# Designing an antibody Fv against Burkholderia ambifaria acylphosphatase

Target acylphosphatase: MSRNELDERIETYYVRVRGVVQGVGFRHATVREAHALKLRGWVANLEDGSVEAMIQGPGAQIDRMLAWLRHGPPAARVTEVTFEERLIERRFDRFQQQ

Starting Fv: VH: QVQLQESGPGLVKPSETLSLTCTVSGFSISSQLSHWVRQAPGKGLEWLGVIDSLGNAIYNTPFTSRLTISVDTSKNQFSLKLSSVTAADTAVYYCARQPRRYFLHWGQGTLVTVSS VL: EIVLTQSPDFQSVTPKEKVTITCRASQSVSDYLHWYQQKPDQSPKLLIKHASTLHSGIPSRFSGSGSGTDFTLTINSLEAEDAATYYCQQMFRRPYTFGQGTKLEIK

Structure prediction before any mutation:
Amino acid sequence: MSRNELDERIETYYVRVRGVVQGVGFRHATVREAHALKLRGWVANLEDGSVEAMIQGPGAQIDRMLAWLRHGPPAARVTEVTFEERLIERRFDRFQQQ
Amino acid sequence: QVQLQESGPGLVKPSETLSLTCTVSGFSISSQLSHWVRQAPGKGLEWLGVIDSLGNAIYNTPFTSRLTISVDTSKNQFSLKLSSVTAADTAVYYCARQPRRYFLHWGQGTLVTVSS
Amino acid sequence: EIVLTQSPDFQSVTPKEKVTITCRASQSVSDYLHWYQQKPDQSPKLLIKHASTLHSGIPSRFSGSGSGTDFTLTINSLEAEDAATYYCQQMFRRPYTFGQGTKLEIK
């Protein structure tokens, strides 16, 4: 199996989460969930009150993460999750809060 | 409801540049990858390239020297320019959108004829 | 580049019969194999995604199977409206490619 075939199984998505999602432990919970799913990337707050993330890993784990993000931690009230696959070559080596 | 619409000249002279725009409504182009696909009359489908909302593009190998795909997120549009066209570039051109590694929404297609 | 070879290229079929179309990839595409239906003068329409997942709103007479290199689209009881050209497509590795198409006609 070539290195290129293995690399193509890794998907990278930019994600935006809207709702009551800041000040509710969202980023911390996102890091925990990403570690459990062995995903790489980052999560950050935006000035408009939304949360953004870059999530990288196998498609099945991406699916689980996207499903989790629709609810977030108990204190959050998520109203919208949007995502786009990104055409980047960078490989993240961990998942960090920013 | 999501709708994609291709627009541009239907007739292009050989050696000139084919230029098309896809206008997206009902959904933001910053949330799914944008693709161009073409189909020569009576032939199969050919993938041309893809662009993300930041303007990063990847092109099918035969087109890397002639093809430019661009995006304008403020207008919810993405575009195609194919330079130095020949009769072999006569085709129906489709724009298409990708949520998760498949094409979900397709434009209706626009025929571009390359002829003197 | 990954070549997808469909079989057959063309088939004339009787309504209510079972139709099987195959797609063979020159190298593994995992389950990143999709099926589209295209009627004359129309854009392609998604039928099956990720080898076997039926897209919302598609009749249950359509099904897909396979993984890796060998894939099958099945129409269990052909309807007259199913006369069309069918394409497989891989989105495992760029450049993304389509099979050459299978045209179904009604007798």
């Amino acid at each position: 199996m070539s290195r290129n075939e293995l690399d193509e199984r890794i998907e990278t998505y930019y994600v935006r989460v809207r709702g009551v999602v800041q000040g509710v432990g969202f980023r911390h919970a996102t890091v925990r969930e990403a570690h459990a799913l062995k995903l790489r990337g980052w999560v950050a707050n935006l000035e408009d009150g939304s949360v953004e993330a870059m999530i990288q890993g196998p498609g099945a784990q991406i699916d689980r993460m996207l499903a989790w993000l629709r609810h977030g931690p108990p204190a959050a009230r998520v109203t919208e999750v949007t995502f786009e696959e990104r055409l980047i070559e960078r490989r993240f080596d961990r998942f960090q809060q920013q | 409801q999501v709708q994609l619409q291709e627009s541009g000249p239907g007739l292009v002279k050989p050696s000139e540049t084919l230029s098309l725009t896809c206008t997206v409504s009902g959904f933001s182009i910053s949330s799914q990858l944008s693709h161009w696909v073409r189909q020569a009359p009576g032939k199969g489908l050919e993938w041309l390239g893809v662009i993300d909302s930041l303007g990063n593009a990847i092109y099918n190998t035969p087109f890397t020297s002639r093809l430019t795909i661009s995006v304008d997120t403020s207008k919810n549009q993405f575009s195609l320019k194919l330079s130095s066209v020949t009769a072999a570039d006569t085709a129906v051109y489709y724009c298409a959108r990708q949520p998760r590694r498949y094409f979900l929404h397709w434009g209706q297609g626009t025929l571009v004829t390359v002829s003197s | 580049e990954i070549v997808l070879t469909q079989s057959p290229d063309f088939q004339s079929v009787t309504p209510k019969e079972k139709v099987t179309i195959t797609c063979r990839a020159s190298q593994s595409v995992s389950d990143y194999l999709h099926w589209y239906q295209q009627k004359p003068d129309q854009s392609p329409k998604l039928l099956i995604k990720h080898a076997s997942t039926l897209h919302s709103g598609i009749p249950s007479r359509f099904s897909g199977s396979g993984s890796g290199t060998d894939f099958t689209l099945t129409i269990n009881s052909l309807e007259a409206e199913d006369a069309a050209t069918y394409y497989c497509q891989q989105m495992f590795r760029r450049p993304y490619t389509f099979g050459q198409g299978t045209k179904l006609e009604i007798k």

The site centres on strand residues Glu11, Tyr13 and Phe83 to Glu85, and continues into a loop at Arg86 and Leu87. A helix supplies Asp63, and an N-terminal loop adds Glu5 and Glu8, so much of the surface is acidic.

Binder residues carry H: (heavy) or L: (light) and are numbered sequentially along each chain; target residues have no prefix. Every structure and ranking here comes from computation, not from measurement. Each round modifies, and is compared with, the best design so far, called the reference.

## The light-chain edge and heavy position 33

Round 1 tests L:Y32I + L:F92Y. L:Tyr32 lies against Glu11 and hydrogen-bonds to it, while L:Phe92 rests on Glu5 and Arg9. The pair ranks about level with the reference and is not kept. The isoleucine has no stable contact, the new tyrosine only grazes Glu8 and Arg9, and H:Arg101 loses its salt bridge to Glu85. The contacts do not explain why these losses cost so little.

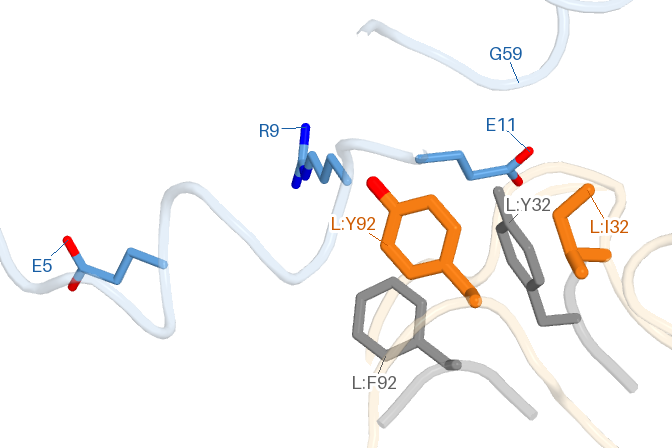
L:F92Y + L:Y32I with Glu5, Arg9 and Glu11, showing old side chains in gray, new ones in orange and target residues in blue. Throughout, dashed lines are the polar contacts of just the one model drawn; the description keeps to bonds found in a majority of the models.

Round 2, H:L33H + H:R101A, replaces a leucine resting on Glu85 and Leu87 and an arginine that contacts Glu11 and salt-bridges Glu85. The calculation disfavors it. H:His33 keeps the leucine's partners, adds Glu84 and hydrogen-bonds to the Glu85 backbone, but H:Ala101 only brushes Arg9, and H:Asp52 loses its bond to the Leu87 backbone. The lost charge pairing may outweigh anything the histidine adds.

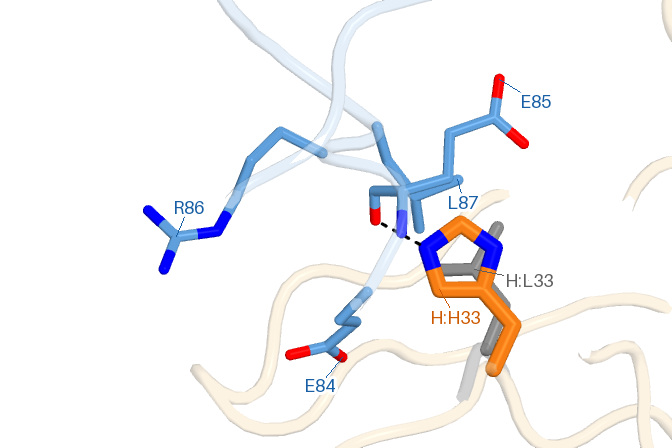
H:L33H with target residues Glu84 to Leu87.

In round 3, H:L33K + L:F92R alters the same leucine and the phenylalanine on Glu5 and Arg9. The variant ranks far worse. It cannot be placed reliably on the target, so its contacts are unknown. Despite the nearby acids, positive charges may be poor substitutes for nonpolar packing at one or both positions.

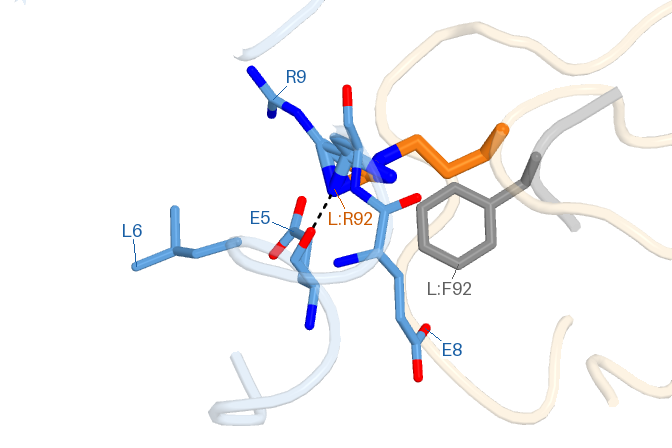
L:F92R with Glu5, Leu6, Glu8 and Arg9.

Round 4 combines H:Q32H + H:L33Y + H:R101Y. H:Gln32 only skims Phe83 and Glu84, whereas the leucine and arginine both sit against Glu85. These replacements are predicted to diminish binding greatly. No dependable model of the complex emerges; crowding at position 33 and the loss of the arginine's charge are plausible causes.

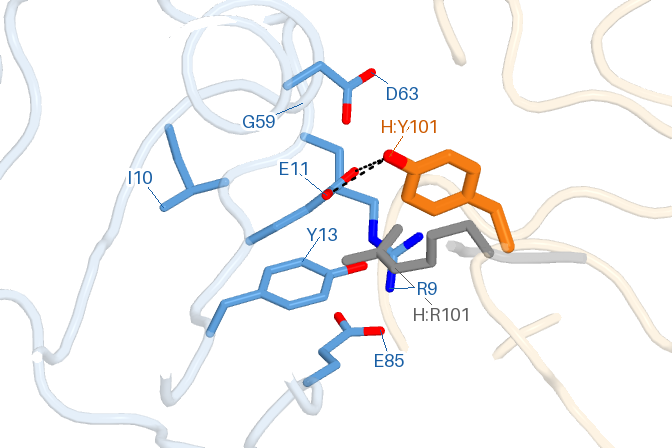
H:R101Y with target residues including Glu11, Asp63 and Glu85.

## Polar contacts of CDR-H3 and CDR-H2

Round 5 makes H:R100Y + H:R101N. H:Arg100 salt-bridges Glu11 and Asp63, hydrogen-bonds to Tyr13 and lies against Tyr13 and Phe83; H:Arg101 pairs with Glu85. The result ranks worse. Its binding geometry is uncertain, but neutral side chains cannot form those salt bridges, which probably matters among so many carboxylates.

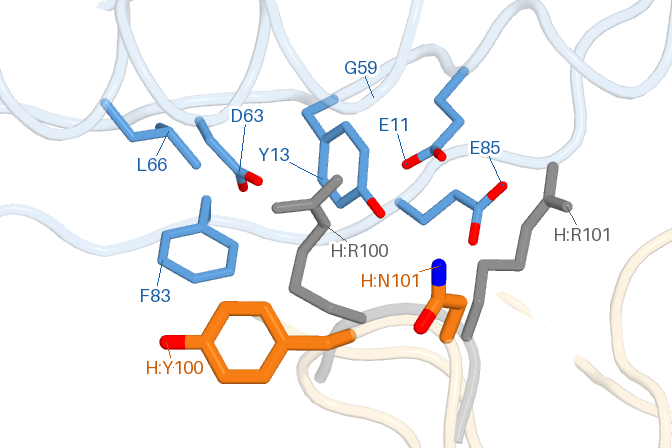
H:R100Y + H:R101N laid onto the reference pose, with Glu11, Tyr13, Asp63, Phe83 and Glu85.

Round 6 introduces H:S31Y + H:D52S + H:S53N. H:Ser31 grazes Phe83 and Glu84. H:Asp52 contacts Arg86 and Leu87 and hydrogen-bonds to the latter's backbone, while H:Ser53 bonds to Glu84 through both backbone and side chain. The calculation strongly disfavors the combination. It gives no trustworthy placement, so disruption of the CDR-H2 hydrogen bonds is only a likely explanation.

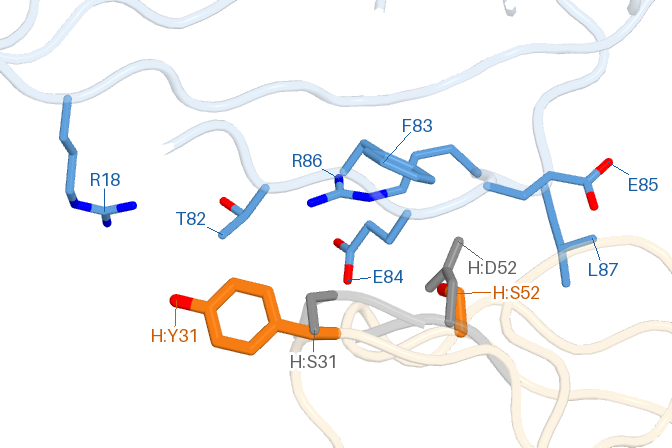
H:D52S + H:S31Y with Arg18 and the stretch from Thr82 to Leu87.

Round 7, H:D52N + H:Q98N, changes that aspartate along with a glutamine that hydrogen-bonds to Glu85. Binding is predicted to diminish. Both asparagines make only faint contact, and neither keeps its predecessor's hydrogen bond. Position 52 may need the carboxylate as an acceptor, and position 98 may need glutamine's extra reach.

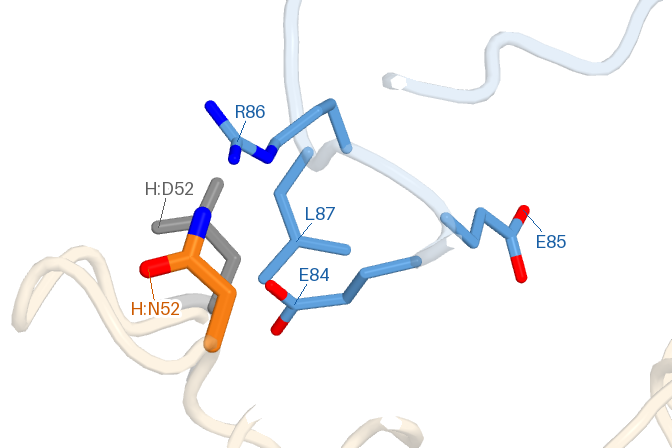
H:D52N with Glu84, Glu85, Arg86 and Leu87.

## CDR-L3, CDR-H1 and the target's glutamates

Round 8 applies L:R93H + L:R94E. L:Arg93 rests on Glu8, and L:Arg94 lightly meets Glu8 and Leu87. The ranking is essentially unchanged, and the starting design remains the reference. L:Glu94 gains a salt bridge to Arg9, which L:His93 only brushes. Arg9 also lies close to the like-charged H:Arg101, possibly offsetting the gain.

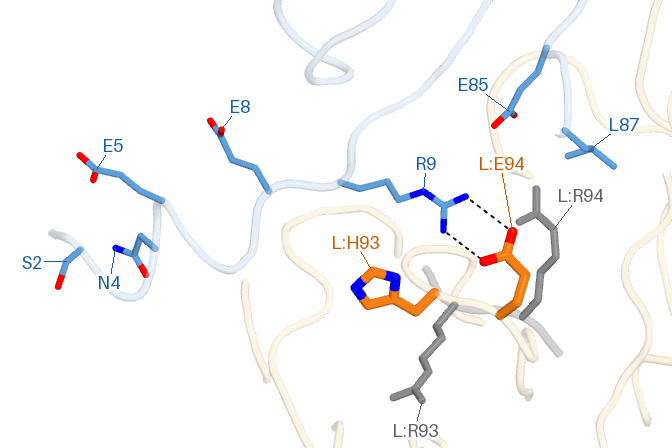
L:R93H + L:R94E with target residues including Glu8, Arg9 and Leu87.

Round 9 tries H:I29V + H:S31Q. Both original residues skim Glu84, and the serine also skims Phe83. The calculation favors the pair, which becomes the reference. Contacts stay marginal, with H:Gln31 now reaching Thr82 as well, and they do not clearly explain the improvement.

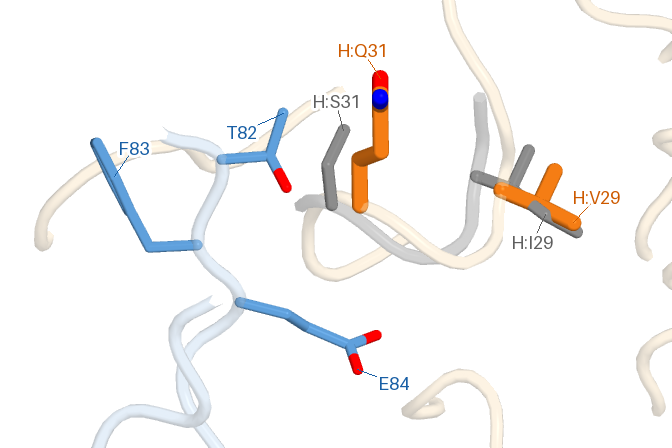
H:S31Q + H:I29V with Thr82, Phe83 and Glu84.

Round 10, H:Q31S + L:Y32R, reverts that glutamine and replaces the tyrosine hydrogen-bonded to Glu11. It ranks about the same and is not carried forward. L:Arg32 salt-bridges Glu11, but H:Ser31 merely grazes Phe83, and H:Gln98 loses its bond to Glu85. Gains and losses may cancel.

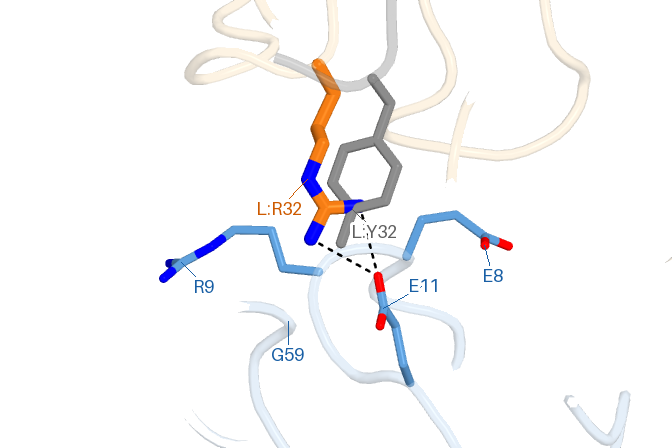
L:Y32R with Glu8, Arg9, Glu11 and Gly59.

In round 11, H:S53H + H:R101H replaces the serine bonded to Glu84 and the arginine paired with Glu85. Predicted binding diminishes sharply. H:His53 has only glancing contact with Glu84 and Arg86, while H:His101 hydrogen-bonds to Glu11 but leaves Glu85. Histidine is probably too bulky to mimic serine, and too short and weakly charged to mimic arginine.

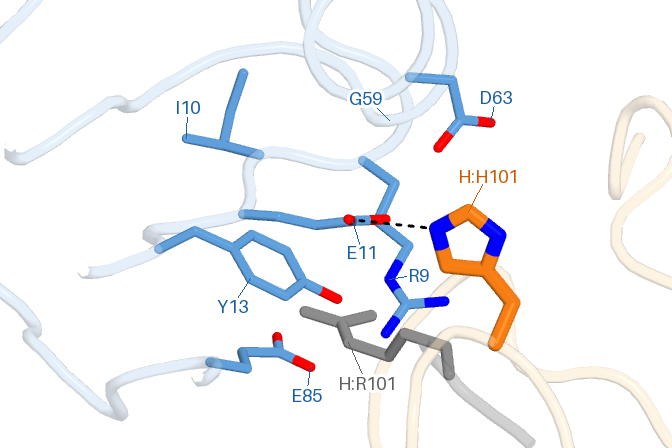
H:R101H with target residues including Glu11, Tyr13 and Glu85.

## The surface from Glu84 to Leu87

Round 12 tests H:L54V + L:R94Y + L:Y96F. H:Leu54 lies against Arg86, L:Arg94 brushes Glu8 and Leu87, and L:Tyr96 has no persistent target contact. The variant ranks better and becomes the reference. H:Val54 keeps Arg86, L:Phe96 grazes Arg9, and both L:Tyr94 and H:Asn56 settle against Leu87, although H:Gln98 loses its bond to Glu85. Fuller burial of nonpolar Leu87 is a plausible reason, but no replacement is tested alone.

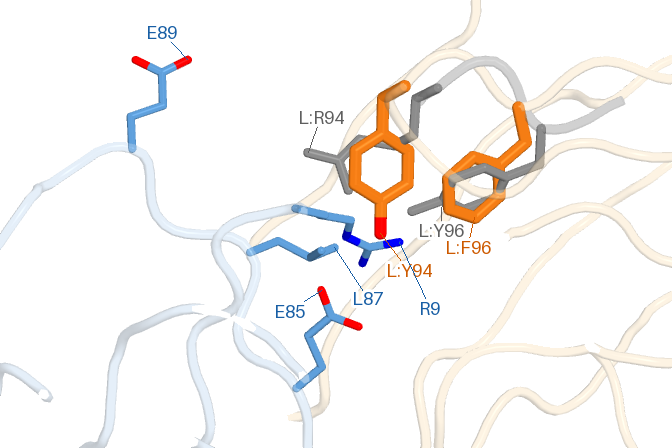
L:R94Y + L:Y96F with Arg9, Glu85, Leu87 and Glu89.

Round 13 makes H:L33I + L:Y94W. Both outgoing residues contact Leu87, and the leucine also contacts Glu85. The pair is predicted to boost binding and is carried forward. H:Ile33 retains that packing and adds a backbone hydrogen bond to Glu84, while L:Trp94 spans Leu6 and Leu87. Glu85 gains a hydrogen bond from H:Gln98 and a salt bridge from H:Arg101, which gives up one with Asp63; some light-chain contacts with Arg9 disappear. The larger ring may cover more nonpolar surface, and the branched isoleucine may seat CDR-H1 against the strand.

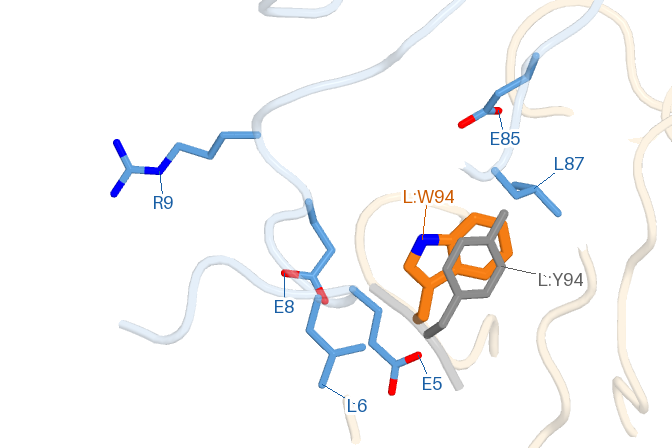
L:Y94W with target residues including Leu6, Arg9 and Leu87.

Round 14 introduces H:Q32G + H:P99Q. H:Gln32 now bonds to Glu84 through its backbone, and H:Pro99 lightly touches Tyr13 and Phe83. The calculation disfavors the change. Neither new residue holds a target contact, and H:Arg100 loses a hydrogen bond to the Gly59 backbone. Adding glycine and removing proline may loosen the two loops.

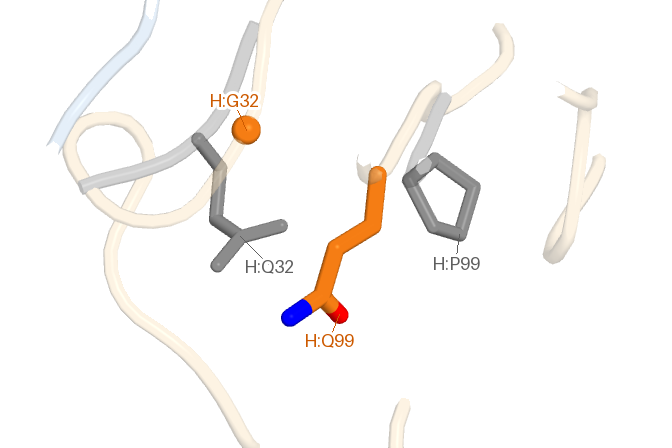
H:Q32G + H:P99Q, with the reference binder laid onto the new pose.

Round 15, H:Q32N + H:V54Q, changes the same glutamine and the valine resting on Arg86. It ranks worse than the reference. H:Gln54 still lies against Arg86, but H:Asn32 only skims Glu84. The missing backbone bond may be responsible, though a cost at position 54 cannot be excluded.

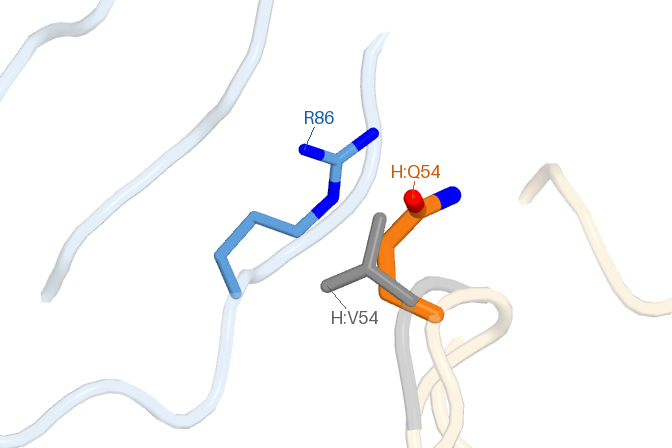
H:V54Q with Arg86.

## The whole interface

The best design comes from round 13 and ranks far better than the start, with a confidently predicted interface. It carries H:I29V + H:S31Q + H:L33I + H:L54V + L:R94W + L:Y96F.

Final Fv: VH: QVQLQESGPGLVKPSETLSLTCTVSGFSVSQQISHWVRQAPGKGLEWLGVIDSVGNAIYNTPFTSRLTISVDTSKNQFSLKLSSVTAADTAVYYCARQPRRYFLHWGQGTLVTVSS VL: EIVLTQSPDFQSVTPKEKVTITCRASQSVSDYLHWYQQKPDQSPKLLIKHASTLHSGIPSRFSGSGSGTDFTLTINSLEAEDAATYYCQQMFRWPFTFGQGTKLEIK

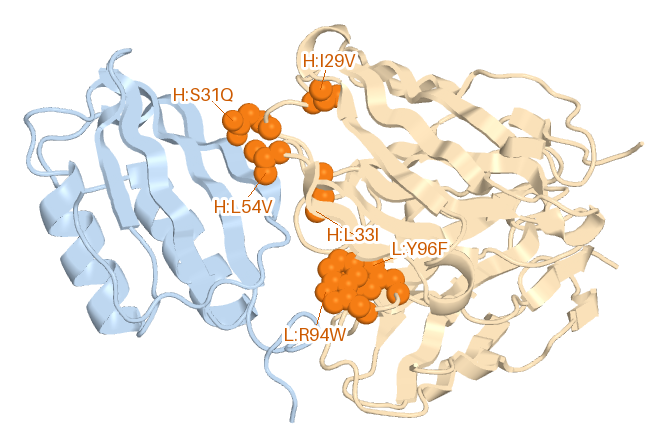
The final complex, with the target in pale blue, the binder in pale orange and side chains that differ from the start as orange spheres.

The predictions favor long, positive side chains over the acidic patch: H:Arg100 for Glu11 and Asp63, and H:Arg101 for Glu85. They also favor close hydrogen bonding along the strand and loop. Small H:Ser53 and the backbones of H:Gln32 and H:Ile33 engage Glu84, H:Gln98 reaches Glu85, and H:Asp52 meets the Leu87 backbone. Around Leu87, the preference is for aliphatic packing from H:Ile33, H:Val50 and H:Ile58, with a large aromatic, L:Trp94, extending to Leu6.

The calculations argue against replacing the CDR-H3 arginines, putting charged or aromatic residues at H:33, enlarging H:Ser53, neutralizing H:Asp52, or shortening H:Gln32 or H:Gln98. L:32 and L:93 appear more tolerant. Because every round combines replacements, these preferences for individual positions remain inferences.